Engineer: The binder covers a patch of loops, a strand and one helix face on the U-box domain of human pre-mRNA-processing factor 19.

The target is: SLICSISNEVPEHPCVSPVSNHVYERRLIEKYIAENGTDPINNQPLSEEQLIDIKVAHPIRPKPPSATSIPA

The starting binder, a nanobody, is: QVQLQESGGGLVQPGGSLRLSCAASGFTSSNRIMSWVRQAPGEGREWVSSISFIDGSPYYDDSVKGRFTIARDNVKNTLYLLMDSLKSDDTAVYYCTTFRFDKDDDSITTVWGQGTQVTVSS

Structure prediction before any mutation:
Amino acid sequence: SLICSISNEVPEHPCVSPVSNHVYERRLIEKYIAENGTDPINNQPLSEEQLIDIKVAHPIRPKPPSATSIPA
Amino acid sequence: QVQLQESGGGLVQPGGSLRLSCAASGFTSSNRIMSWVRQAPGEGREWVSSISFIDGSPYYDDSVKGRFTIARDNVKNTLYLLMDSLKSDDTAVYYCTTFRFDKDDDSITTVWGQGTQVTVSS
Repeated sequence: SLICSISNEVPEHPCVSPVSNHVYERRLIEKYIAENGTDPINNQPLSEEQLIDIKVAHPIRPKPPSATSIPA
Repeated sequence: QVQLQESGGGLVQPGGSLRLSCAASGFTSSNRIMSWVRQAPGEGREWVSSISFIDGSPYYDDSVKGRFTIARDNVKNTLYLLMDSLKSDDTAVYYCTTFRFDKDDDSITTVWGQGTQVTVSS
């Protein structure tokens, strides 16, 4: 799974910095950029416009139909 | 609270070597980037090197590549900077830094150690 390099948690809205290839929670890396103007891992200039959103596949919320399911 | 304490600085001749250490305490599991930053007298702070805990990847400023090596001992919670081929331009106070992230308000605070002096003079 994807882990945010700032929070060490699975991001709700993951994105990638193209200058470091690290994954971040978008809201956190945006805060960091606003204060510092750089990528936290390598101190390279980074702006919000450069961030690349990641589409994350999630399990289908409804239970899949099961041909073997038998009502008790 | 995360607390950082640097050590290993000293006086060395050009071409010499030093190993800096940063003892980290107050960790609960979560700091993912640790860095070395240096400050020469009368100058601003300069990023030197960082290491990622996710994949162990090191990163270096161009001025120290090939001469400095960053490493971490996860068992001791200690960050190292191995400095070889030292030059007078490397003279500075060296700080260890990390981030503290607070989920409650999404604040990101840089935590700094007290610093250790490195002096390179002939």

Analyst: Every structure and binding outcome here is a computer prediction, not a measurement. Numbering runs sequentially along each chain, without an antibody scheme. The starting binder is our first reference.

Engineer: Binder R32, in CDR1, has no stable target contact. With R32→Y, would you expect a stronger or weaker binder?

Analyst: Neither; it is predicted comparable. The tyrosine only grazes target N8, probably too little to matter.

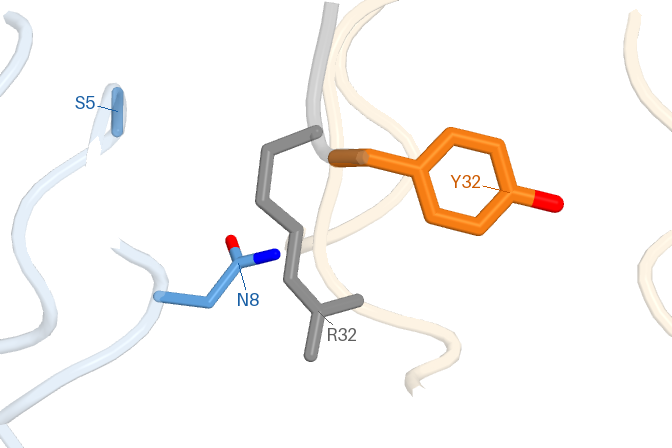
R32→Y beside target S5 and N8, with the old side chain gray, the new one orange and target residues blue. Dashes in these pictures mark polar contacts in a single prediction; a bond that most other predictions lack is treated as absent in the text.

Engineer: In CDR2, Y59 hydrogen-bonds to target H22 and touches I41 and N42. In CDR3, K103 pairs with target E9, and I108 lies against target I6, L28 and Y32. What does Y59→Q + K103→A + I108→M do to binding?

Analyst: Nothing notable; predicted binding holds steady. The H22 bond and E9 salt bridge disappear, while the M108 backbone bonds to target K31 and CDR1 gains hydrogen bonds. Gains may offset losses.

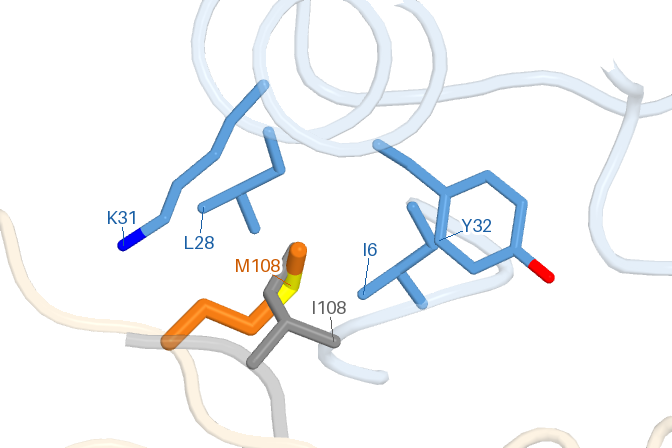
I108→M with target I6, L28, K31 and Y32.

Engineer: Like R32, CDR3's R100 lacks a lasting contact, while K103 meets target E9. Is R32→Y + R100→L + K103→R predicted to be the better binder?

Analyst: No, comparable. The tyrosine now hydrogen-bonds to target N8, L100 stays unengaged and R103 keeps the salt bridge. Packing lost elsewhere may cancel any benefit.

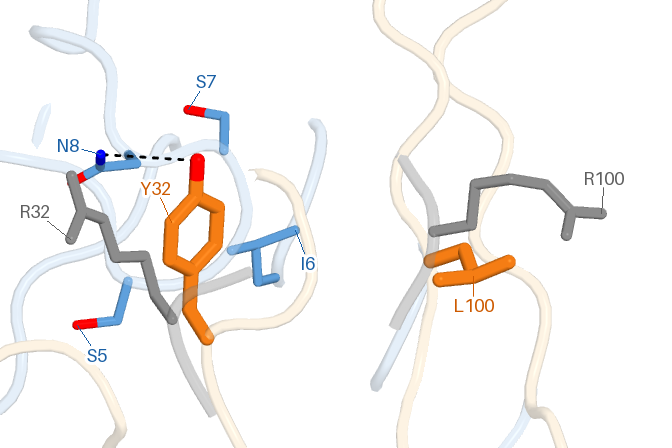
R32→Y + R100→L with target S5, I6, S7 and N8.

Engineer: The backbone of CDR3's D105 hydrogen-bonds to target K31. Verdict on D105→E?

Analyst: Predicted neutral. The glutamate finds no steady partner, so that backbone bond seems dispensable.

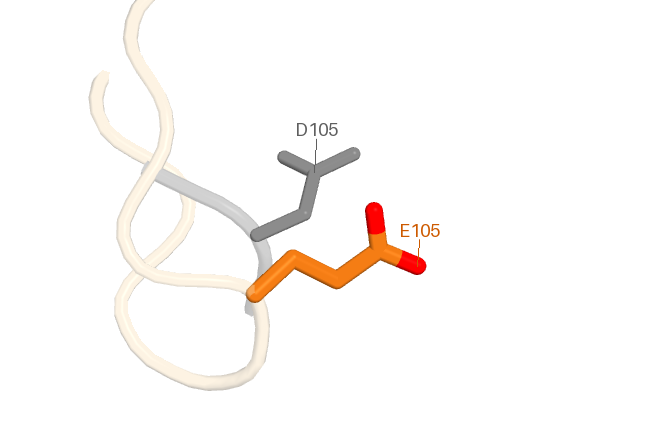
D105→E, with no target residue near enough to show.

Engineer: Next to the unengaged R32, binder I33 rests on target S5, P40 and I41. CDR3's D106 salt-bridges target R27, touches L28 and makes a backbone bond to K31. Does R32→L + I33→G + D106→Y improve binding?

Analyst: No, predicted binding worsens, so the starting reference stands. The binder shifts: L32 reaches target S5 and I41, G33 hardly meets I41, and Y106 trades the R27 salt bridge for a hydrogen bond. Losing the isoleucine's bulk or the charge pair could hurt, but their effects cannot be separated.

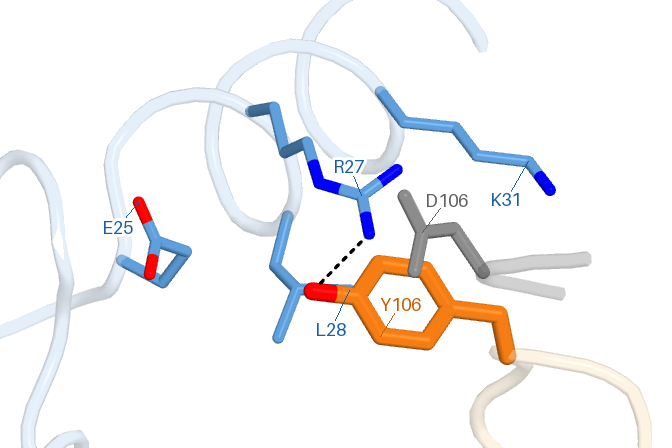
D106→Y with target E25, R27, L28 and K31.

Engineer: Binder R32 has no regular partner, and CDR2's S52 just brushes target H22 and I41. Would R32→N + S52→N give a stronger or weaker binder?

Analyst: Slightly stronger, by prediction, and it becomes the reference. N32 hydrogen-bonds to the backbone of target C4 and S5, and N52 to target H22. Short amides plausibly suit these polar groups.

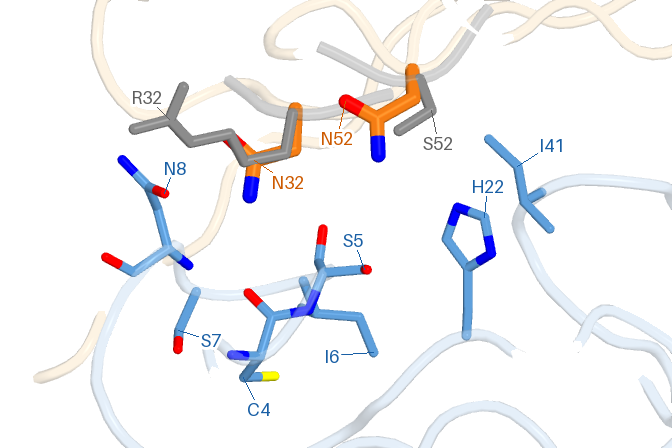
R32→N + S52→N with target C4, S5, N8, H22 and I41.

Engineer: CDR2's P58 makes no steady contact, CDR3's F99 sits against target Y32 and P40, and K103 pairs with target E9. Is P58→E + F99→L + K103→R predicted to bind better?

Analyst: Yes, and this mutant is the new reference. L99 and R103 keep the same partners, E58 has none, and binder S29 and N52 gain hydrogen bonds to target N8 and S5, respectively. The loops may settle better, though no single mutation can take credit.

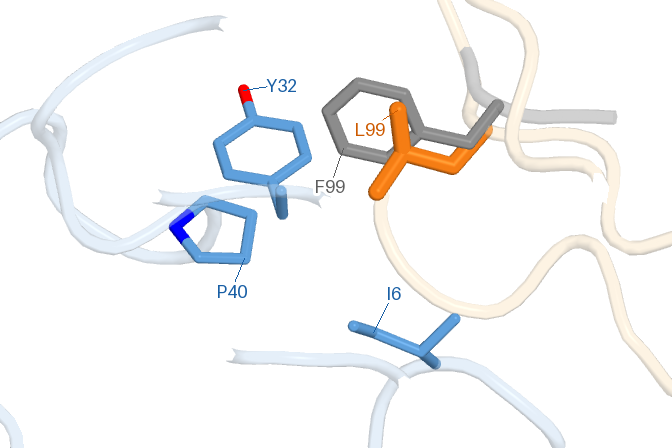
F99→L with target I6, Y32 and P40.

Engineer: Binder Y59 contacts target H22, I41 and N42, while L99 touches target Y32 and P40. Verdict on Y59→L + L99→V?

Analyst: Slightly detrimental in the prediction, so it is dropped. L59 retains only target I41, and V99 only target Y32. The smaller side chains probably cover too little, and leucine cannot replace the tyrosine's hydrogen bond.

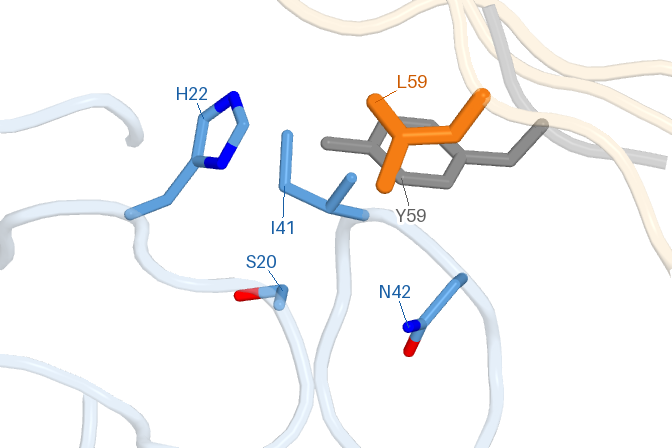
Y59→L with target S20, H22, I41 and N42.

Engineer: Binder R103 forms a salt bridge with target E9. Does R103→K improve binding?

Analyst: No, it is predicted roughly neutral, and arginine stays. Lysine makes the same bridge, suggesting either positive side chain serves.

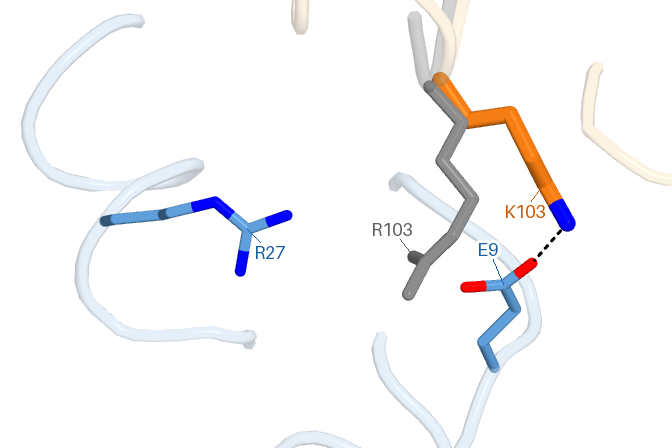
R103→K with target E9 and R27.

Engineer: Binder D105 now only skims target K31. Would D105→Q make a stronger or weaker binder?

Analyst: Neither; computed binding is comparable. Glutamine holds no contact, while binder D106 gains a salt bridge to target K31 and leaves L28, perhaps an even trade.

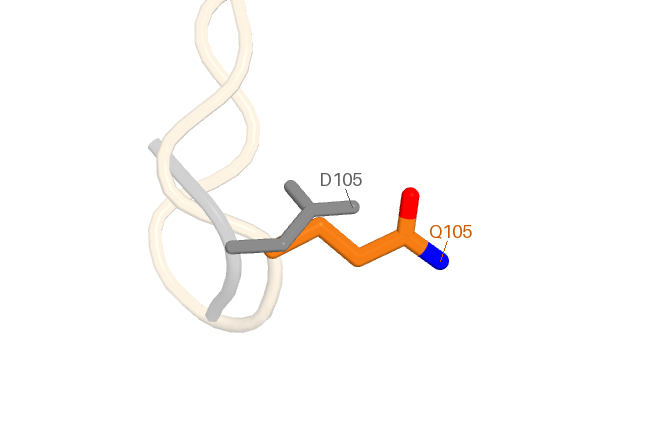
D105→Q, with no target residue close enough to draw.

Engineer: From that same glancing contact with target K31, what does D105→R do to binding?

Analyst: It slightly strengthens predicted binding and joins the reference. The arginine has no stable partner. Binder D106 bridges to target K31, but it also does so with glutamine at 105, so the contacts leave this gain unexplained.

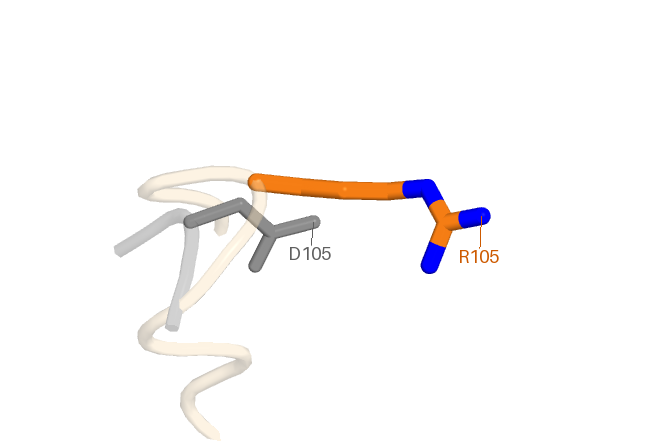
D105→R, with no target residue near enough to appear.

Engineer: CDR2's I54 leans on target N8. Is the I54→R mutant predicted to be the better binder?

Analyst: Yes, predicted better, and it becomes the reference. Arginine hydrogen-bonds to target N8 and lies against I3. A long chain with a polar tip probably suits this mixed surface better than isoleucine does.

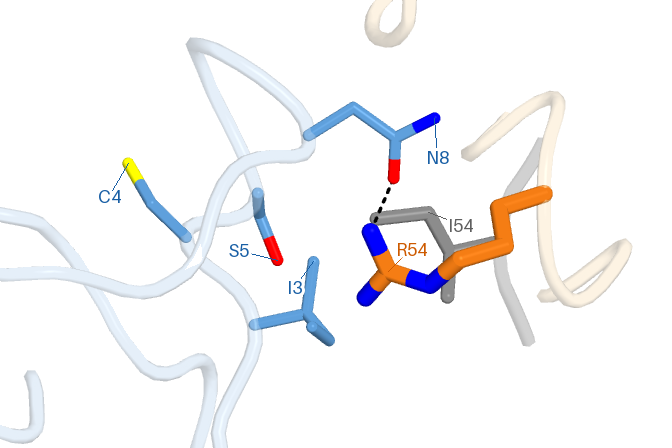
I54→R with target I3, C4, S5 and N8.

Engineer: In this reference, binder I108 touches only target I6. Verdict on I108→L?

Analyst: Predicted beneficial, and carried forward. Leucine keeps target I6 and also reaches K31 and Y32 on the helix. It matches isoleucine in size, so its different branching likely gives the better fit.

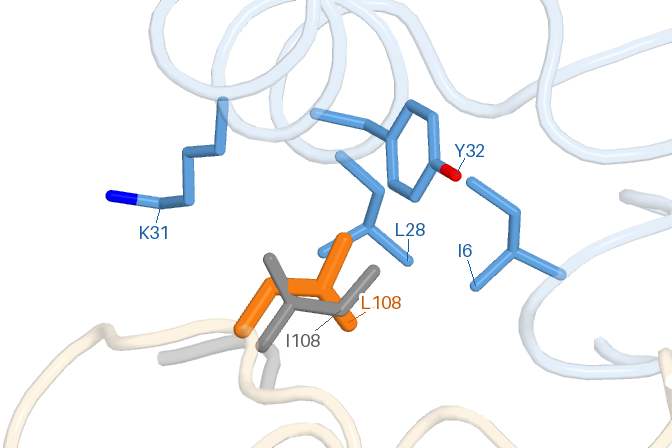
I108→L with target I6, L28, K31 and Y32.

Engineer: Binder N52 now rests against target H22 without a hydrogen bond. Does N52→S improve binding?

Analyst: No, the prediction is roughly neutral, so asparagine stays. Serine scarcely reaches target H22 and I41, but binder R54 gains hydrogen bonds to target C4 and S5, which may compensate.

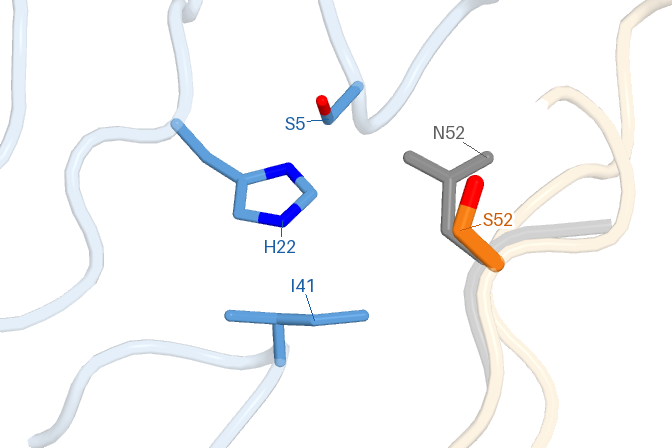
N52→S with target S5, H22 and I41.

Engineer: Which design comes out best overall?

Analyst: The one carrying R32→N + S52→N + I54→R + P58→E + F99→L + K103→R + D105→R + I108→L. It is predicted to bind far better than the start, with a confidently modelled interface.

Its sequence is: QVQLQESGGGLVQPGGSLRLSCAASGFTSSNNIMSWVRQAPGEGREWVSSINFRDGSEYYDDSVKGRFTIARDNVKNTLYLLMDSLKSDDTAVYYCTTLRFDRDRDSLTTVWGQGTQVTVSS

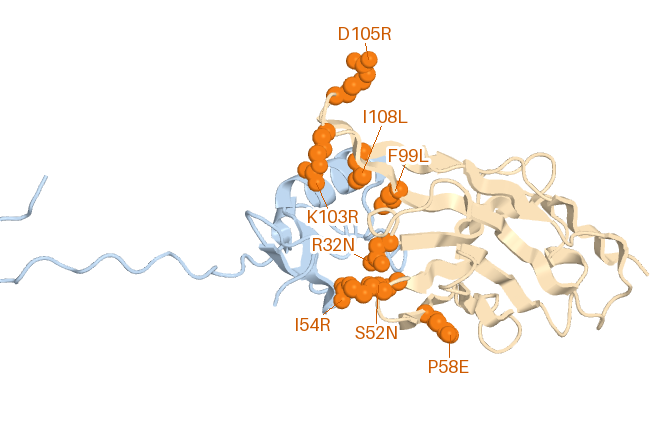
The final complex, with the target pale blue, the binder pale orange and side chains that differ from the start as orange spheres.

Engineer: What does this target want from a binder?

Analyst: The predictions favor hydrophobic cover over target I6, L28, Y32, P40 and I41, supplied by binder I33, L99, F101 and L108, with W47 and Y59 around target N42. Polar partners surround it: binder N32 for the target's S5 backbone, R54 for target N8, arginine or lysine at 103 for target E9, and D106 for target R27 and K31. The clearest individual gains come from R54 and L108, while positions 52 and 105 look tolerant.

The predictions argue against stripping binder I33 while removing D106's charge, and more mildly against shrinking Y59 and L99 together. Both cautions rest on combined mutations.